# Sequential substitutions in a minibinder against a T5orf172 domain-containing protein

The target is the T5orf172 domain-containing protein from Bradyrhizobium stylosanthis.

Target sequence: MRQGMAHVYWFRLVTGEKIVGHKIGWAFDYRQRLRQFRAVSISALGGLQYQAHRFQALESARLAFKVEQGILRTFDQHRHRSNREVLTGIDTSQIETVWDRYIREVLFGRLPPRP

Starting binder sequence: SDKKLMKNIDFVEFMEEFADEVDPLSAKFNIIDMINIGIDIATKSKKDYSDKIRKLKSLLKKVENDKNLDARKAYKEIISILES

Co-folded model of the target and the binder:
Amino acid sequence: MRQGMAHVYWFRLVTGEKIVGHKIGWAFDYRQRLRQFRAVSISALGGLQYQAHRFQALESARLAFKVEQGILRTFDQHRHRSNREVLTGIDTSQIETVWDRYIREVLFGRLPPRP
Amino acid sequence: SDKKLMKNIDFVEFMEEFADEVDPLSAKFNIIDMINIGIDIATKSKKDYSDKIRKLKSLLKKVENDKNLDARKAYKEIISILES
Repeated sequence: MRQGMAHVYWFRLVTGEKIVGHKIGWAFDYRQRLRQFRAVSISALGGLQYQAHRFQALESARLAFKVEQGILRTFDQHRHRSNREVLTGIDTSQIETVWDRYIREVLFGRLPPRP
Repeated sequence: SDKKLMKNIDFVEFMEEFADEVDPLSAKFNIIDMINIGIDIATKSKKDYSDKIRKLKSLLKKVENDKNLDARKAYKEIISILES
């Protein structure tokens, strides 16, 4: 990773063909983070898998964290009690609308406000 | 002074402020990444940071093996090493 860049990422948690949750997070490299989560979760969850759905490279880790928090707080009532980076009971399309808005605002405007 | 090193310190201080609000597993992976970034910055610097690099590598092993990592303490230790 160059230029102090980081990623905000959106992984979907999948069992069989069902999406059971959405993990919104930040990392210096989302591909490495995906490998780390897969390595920890393989045997513990009986076939639960991480699916990389979206990511956005941003110019700093601070910005990536702020975007991550903005998205999670928009869906606060859907945040999992045991893992506050996981959203449940919500469809991909509902999250995509908010994701696209935050990313567009950050890339072409100002840092999105907290919801 | 080394601007990249100071920016790294500033970011670790920022994350320390939010240490209790982040998923512990995500925090551990992020701390591992921050230590490796600090090692890389110190290695590429014109100054001789051999002692900092040694201390950061020791901390990295400790963090990697810690099942119940205290993220706030780890951030403080990173800052202490980088500022020393």

The structures and binding outcomes below are all computed; none has been measured.

Trial 1. Two substitutions are made together in the starting design, F18T and N30V. F18, in the binder's helix 1, rests against target F65. N30, in helix 2, contacts target W26 and hydrogen-bonds to target R33. The pair is expected to reduce affinity greatly, so the starting design remains the current lead. The prediction settles on no reliable placement for the variant, leaving no new contacts to describe. A plausible reason is that threonine offers F65 no aromatic ring and valine cannot hydrogen-bond to R33, but the two effects are not separated.

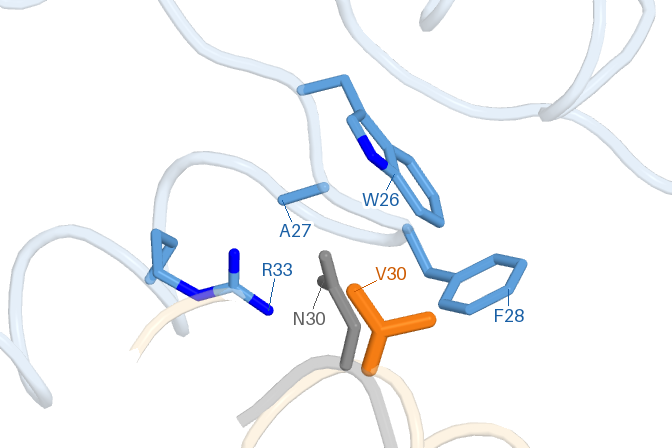
N30V, with the old side chain in gray, the new one in orange and target residues W26, F28 and R33 in blue, the variant laid onto the earlier design's pose. These views use one predicted model apiece and draw its polar contacts as dashes; the text follows the consensus of the predictions, so the two can differ.

Trial 2. E21K and D23L are introduced together. E21, near the end of helix 1, has no steady contact with the target. D23, in the loop that follows, forms a salt bridge with target K23 and also lies against target E85, whose negative charge matches its own. This pair is computed to be highly unfavorable, and neither substitution is kept. Again the modelled variant has no dependable pose. Leucine cannot keep the salt bridge to K23, which may contribute, though E21K could equally be responsible.

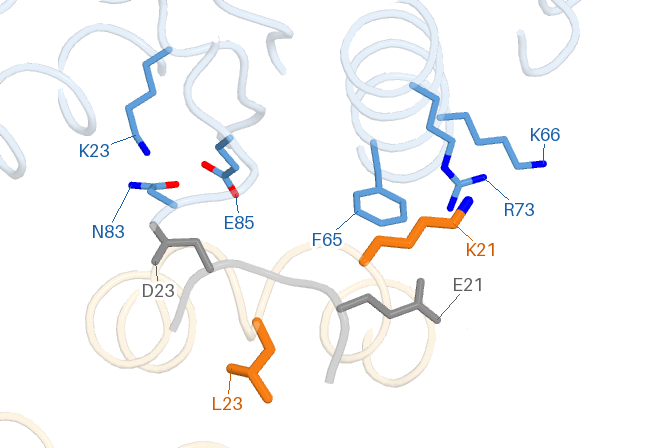
D23L and E21K beside target residues K23, F65, N83 and E85, the variant laid onto the earlier design's pose.

Trial 3. F11L is paired with E21Q. F11, in helix 1, sits among target W26, F28, A61 and R62, while E21 still lacks a steady partner. Predicted affinity stays about where it was, and the current lead is unchanged. L11 keeps only F28, Q21 touches target Q69 lightly, and binder residues N30 and M34 both lose their contact with W26. Leucine is still hydrophobic, which may be enough for F28; why the other losses cost so little is not evident from the contacts.

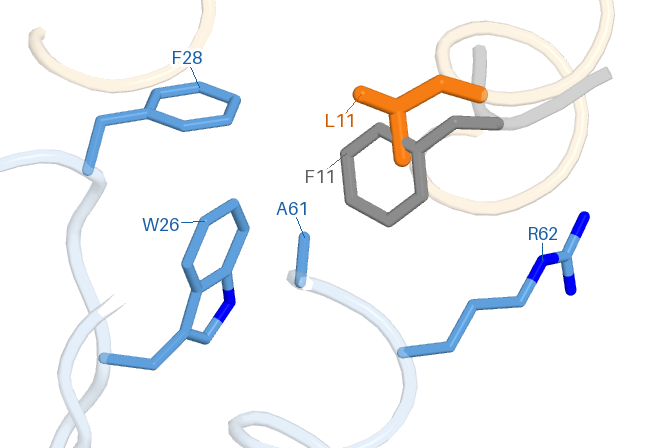
F11L with target residues W26, F28, A61 and R62.

Trial 4. A single substitution, M34L, is tested in helix 2, where M34 lies against target W26 and F28. The change is computed to be favorable, and L34 is carried forward in the new current lead. L34 retains F28 but gives up W26, so the contacts alone do not account for the gain. One possible factor is that leucine, equally hydrophobic, has a less flexible side chain than methionine and loses less freedom when it is buried.

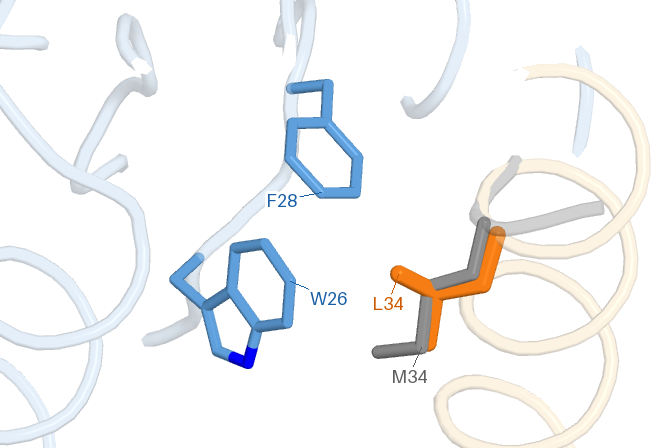
M34L with target residues W26 and F28.

Trial 5. M15I changes one residue in helix 1. M15 reaches both target W26 and target F65, two aromatic side chains. Predicted affinity falls sharply, and methionine stays in the current lead. The variant yields no trustworthy pose, so its contacts cannot be compared. Isoleucine is just as greasy as methionine, which suggests that shape matters here: its side chain is shorter and branched, and may fit less well between the two aromatics.

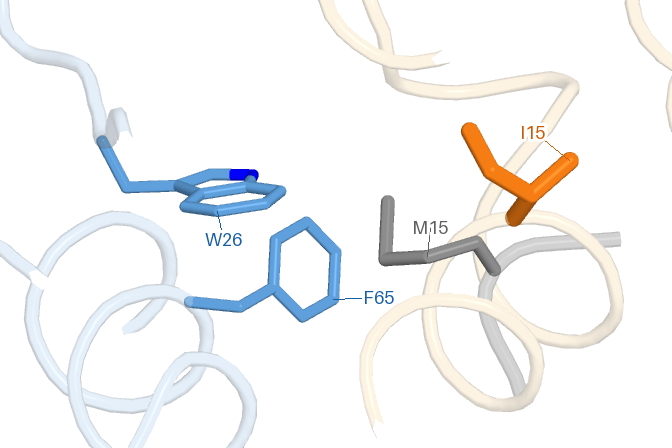
M15I with target residues W26 and F65, the variant laid onto the earlier design's pose.

Trial 6. Two neighbors in helix 1 are replaced at once, F14L and M15K. F14 lies against target R62 and F65; M15 contacts W26 and F65. Together the substitutions are expected to reduce affinity by a large margin, and the current lead stands. No reliable pose emerges. Lysine puts a positive charge where methionine met two aromatic residues, and leucine removes a ring beside F65. Either could do harm, and this trial cannot apportion the loss.

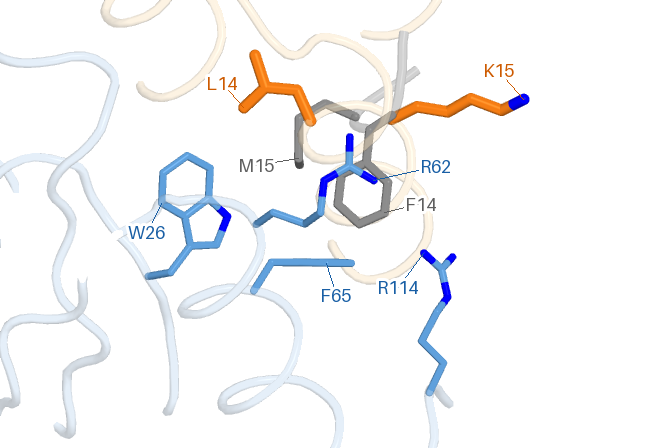
F14L and M15K with target residues W26, R62 and F65, the variant laid onto the earlier design's pose.

Trial 7. F29D and N30E place two acids side by side in helix 2. F29 rests against target R33, Q36 and F37, and N30 contacts W26 while hydrogen-bonding to R33. Although R33 is positively charged, the pair is computed to be strongly unfavorable, and both original residues are retained. The variant has no confidently predicted placement. The likeliest reason is that aspartate, small and charged, cannot replace phenylalanine's hydrophobic surface, but the contribution of N30E remains unknown.

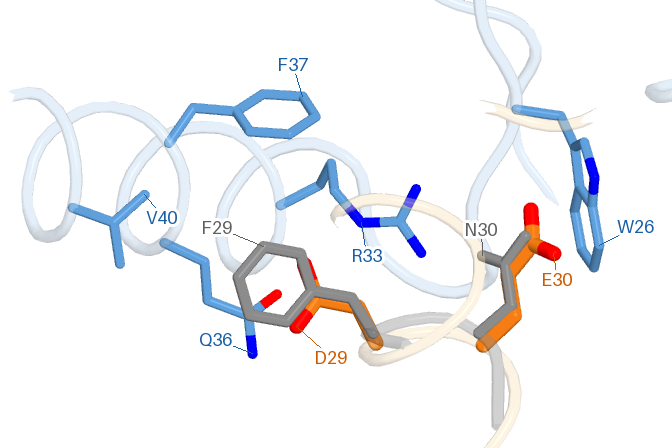
F29D and N30E with target residues W26, R33, Q36, F37 and V40.

Trial 8. D23P returns to the loop after helix 1. In the current lead, D23 forms a salt bridge with target K23, hydrogen-bonds to target N83, and makes a backbone hydrogen bond to E85 while its acidic side chain sits close to that residue's like charge. Predicted affinity rises, and P23 joins L34 in the current lead. Proline still lies against N83 and E85 but has no salt bridge or hydrogen bond. Elsewhere F11 gains F28, F29 gains V40 and D33 gains a hydrogen bond to Q36, while M15 loses F65. Relief from the repulsion by E85 may outweigh the lost polar contacts.

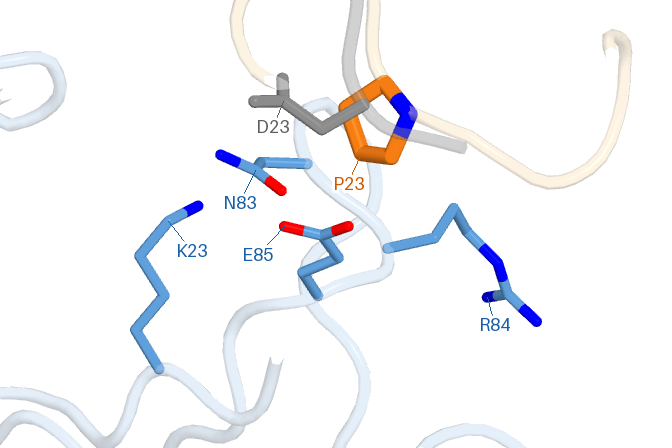
D23P with target residues K23, N83 and E85.

Trial 9. F11K and L34A are combined. F11 occupies the group formed by target W26, F28, A61 and R62, and L34 lies against F28 from helix 2. The double substitution is expected to reduce affinity greatly; it is not adopted. K11 only grazes target Q3 and F28, and A34 has no steady contact. F14 picks up A61, M15 picks up F28 and E21 picks up F65, but N30 loses W26. Less hydrophobic surface at F28 is a reasonable explanation, with the shares of the two changes unresolved.

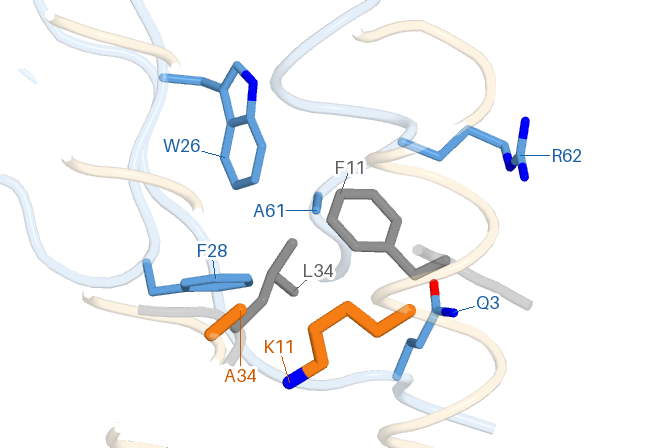
F11K and L34A with target residues Q3, W26, F28, A61 and R62.

Trial 10. N30L is made alone. N30 contacts target W26 and hydrogen-bonds to target R33, and leucine is close to asparagine in size but nonpolar. Predicted affinity drops by a large amount, so N30 is retained. L30 still meets W26, but the hydrogen bond to R33 is gone and the binder's pose shifts; F29 loses V40 and D33 loses its hydrogen bond to Q36. Because the W26 contact survives, the missing polar partner for R33 is the probable cause.

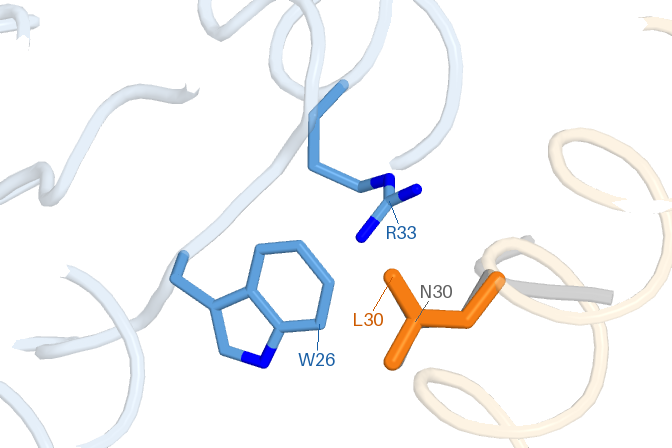
N30L with target residues W26 and R33.

Trial 11. N8L and F18Y are introduced together in helix 1. N8 makes no steady contact with the target, whereas F18 rests against target F65. The combination is computed to be favorable, and both substitutions enter the current lead alongside P23 and L34. L8 makes light contact with target Q3, Y18 keeps its place against F65, and V22 now reaches F65 as well. Tyrosine preserves the aromatic ring, which fits the retained contact, but the gain cannot be assigned to either substitution.

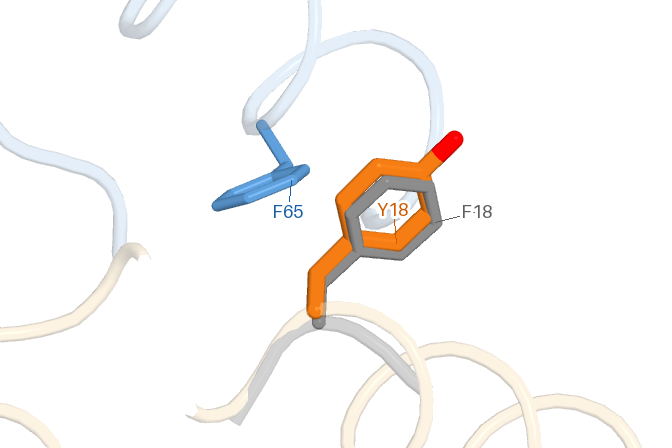
F18Y with target residue F65.

Trial 12. K7E reverses a charge near the start of helix 1. K7's recorded contact is a hydrogen bond from its backbone, not its side chain, to target Q3. The substitution leaves predicted affinity essentially unchanged, and K7 stays. E7 loses that backbone bond and touches target M1 only lightly; V22 also loses F65. Since the lysine side chain has no listed role at the interface, it is unsurprising that its charge seems to matter little.

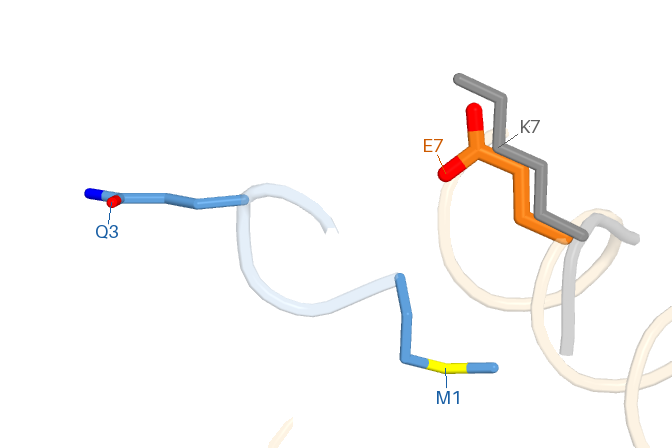
K7E with target residues M1 and Q3.

Trial 13. F14K tests position 14 on its own. F14 lies against target R62 and F65 from helix 1. The outcome is a large predicted loss of affinity, and phenylalanine is kept. K14 contacts neither residue productively and brings its positive charge close to that of R62. M15 gains F65 and E21 gains a salt bridge with target R79, yet F11 loses F28, V22 loses F65 and D33 loses its bond to Q36. Repulsion from R62, added to the loss of the aromatic ring, probably explains the result.

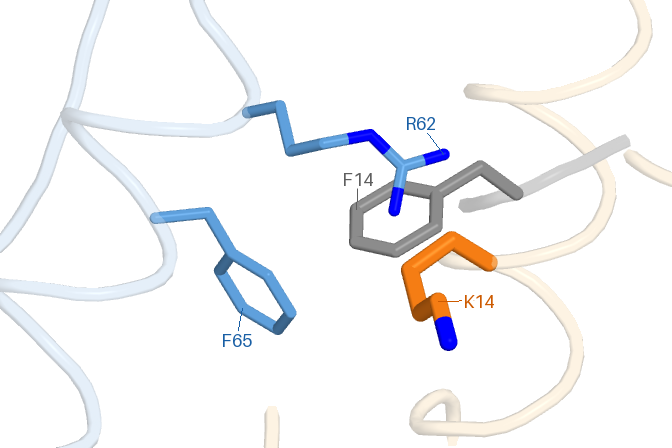
F14K with target residues R62 and F65.

Trial 14. P23A is combined with K61E. P23, in the loop, lies against target N83 and E85; K61, in helix 3, has no steady contact with the target. The variant is predicted to bind about as well as the current lead, which is left as it is. A23 keeps E85 and adds a backbone hydrogen bond to it, E61 remains without a contact, and D10 gains a backbone hydrogen bond to R62. Alanine, like proline, is small and uncharged, so it brings no repulsion near E85.

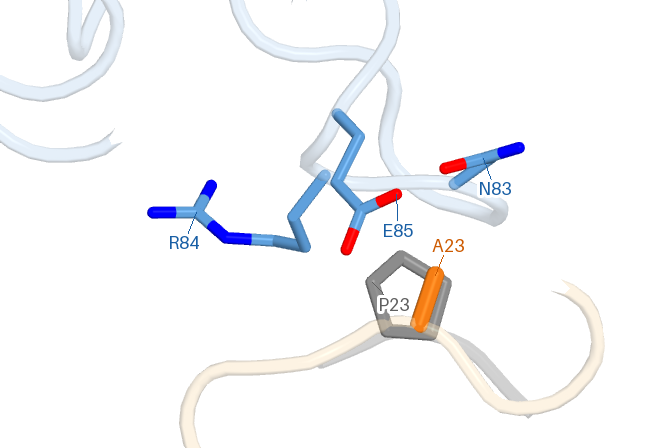
P23A with target residues N83, R84 and E85.

Trial 15. D33T alters a single position in helix 2. D33 lies against target F28, forms a salt bridge with target R33 and hydrogen-bonds to target Q36. Threonine in its place is computed to be unfavorable, though not drastically so, and aspartate is retained. T33 keeps F28 but makes neither polar contact. The loss of the negative charge that pairs with R33 is the most direct explanation.

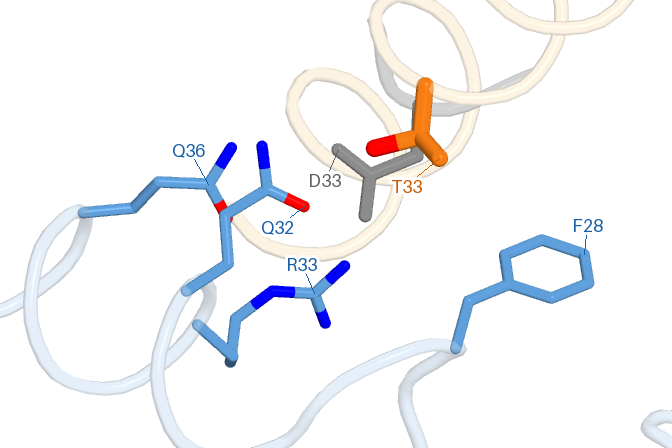
D33T with target residues F28, R33 and Q36.

Trial 16. V22A and L34M are made together. V22, in the loop, touches target F65, and L34 lies against target F28 from helix 2. The pair is expected to reduce affinity, and the current lead does not change. A22 loses F65 and only brushes E85, whereas M34 keeps F28. Alanine's smaller hydrophobic surface may account for part of the drop; the return to methionine may account for the rest, since the reverse substitution was favorable in trial 4.

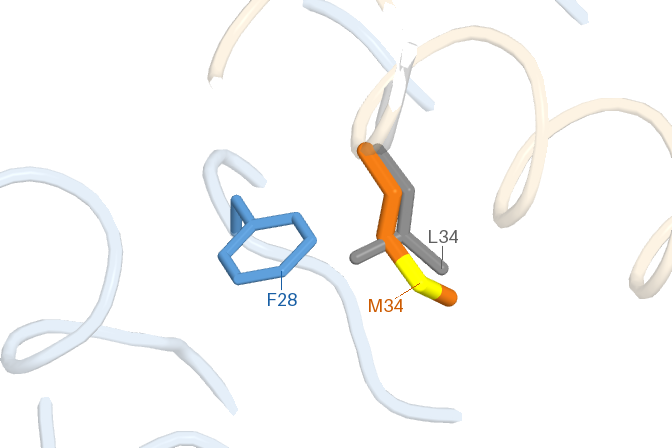
L34M with target residue F28.

Trial 17. Y18L replaces the tyrosine introduced in trial 11, which rests against target F65 from helix 1. Predicted affinity falls by a large margin, and Y18 stays. L18 still contacts F65, while F11 loses F28. Contact with F65 is therefore not sufficient in itself; the probable difference is the aromatic ring, which tyrosine and phenylalanine share and leucine lacks.

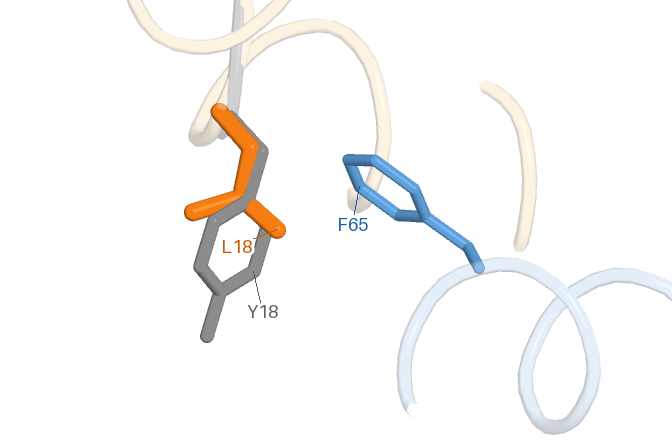
Y18L with target residue F65.

Trial 18. F11D puts an acid in place of the phenylalanine that touches target W26, F28, A61 and R62. Predicted affinity is much the same as before, and the current lead keeps F11. D11 only skims F28 and A61. F14 gains A61, but V22 loses F65, N30 loses W26 and D33 loses F28. The contacts do not explain why so many losses carry so little predicted cost.

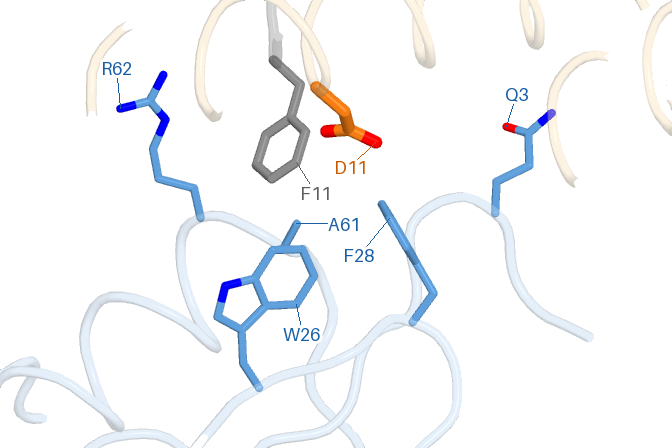
F11D with target residues Q3, W26, F28, A61 and R62.

Trial 19. E21L and P23S are tested together. E21 makes light contact with target F65 and Q69, and P23 lies against target N83 and E85. The result is computed to be neutral, and neither substitution is carried forward. L21 makes fuller contact with F65 and Q69, while S23 hydrogen-bonds to E85 through both its backbone and its side chain. Serine is another small, uncharged residue, in keeping with the tolerance seen for alanine.

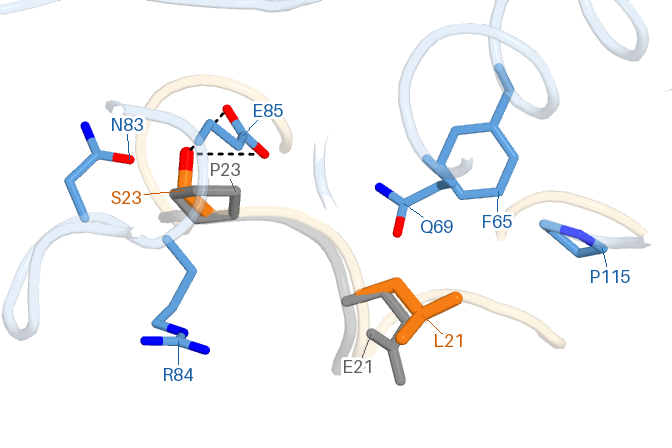
P23S and E21L with target residues F65, Q69, N83 and E85.

The best design overall is therefore the lead established in trial 11, which carries N8L, F18Y, D23P and M34L. Its predicted affinity is far above that of the starting design, and its modelled interface is confident.

Final binder sequence: SDKKLMKLIDFVEFMEEYADEVPPLSAKFNIIDLINIGIDIATKSKKDYSDKIRKLKSLLKKVENDKNLDARKAYKEIISILES

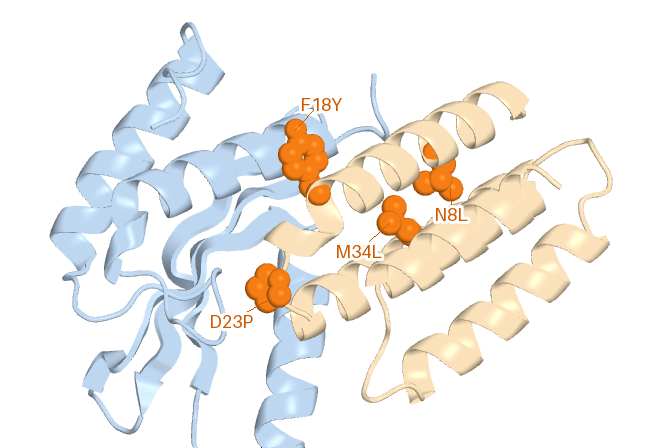
The whole final complex, with the target in pale blue, the binder in pale orange and the side chains that differ from the start as orange spheres.

What this target wants from a binder, as far as the predictions show, is a hydrophobic face with a few well-placed polar groups. Around target F65, they favor aromatic residues at 14 and 18. Lysine at 14 is strongly unfavorable on its own, as is leucine at 18 despite keeping its contact. Position 15, near W26 and F65, favors methionine: isoleucine alone fails, and lysine fails in company with F14L.

In helix 2, the predictions favor a polar residue at 30 that can hydrogen-bond to target R33, since leucine there is costly even with W26 still in contact. They also favor an acid at 33 to pair with the same arginine. F29 appears to need its hydrophobic bulk, though the only evidence comes from a paired substitution. At 34, leucine is preferred to methionine against F28; alanine looks poor, but was tried only alongside F11K.

The loop at 23 sits beside target E85, and the predictions favor a small, uncharged residue there. Proline improves on aspartate, and alanine and serine appear equivalent to it, each with a second change present. Leucine was part of an unfavorable pair, so its own effect is open. Valine at 22 is probably worth keeping, with similar doubt.

Not every contact carries weight. F11 touches four target residues, yet aspartate there is neutral and leucine appears so; lysine was seen only in a failing pair. Positions 7 and 21 also look permissive, although E21K belongs to another unfavorable pair. What the predictions advise against is a positive charge near R62, a nonpolar replacement for the residue that bonds to R33, and the loss of aromatic rings facing F65.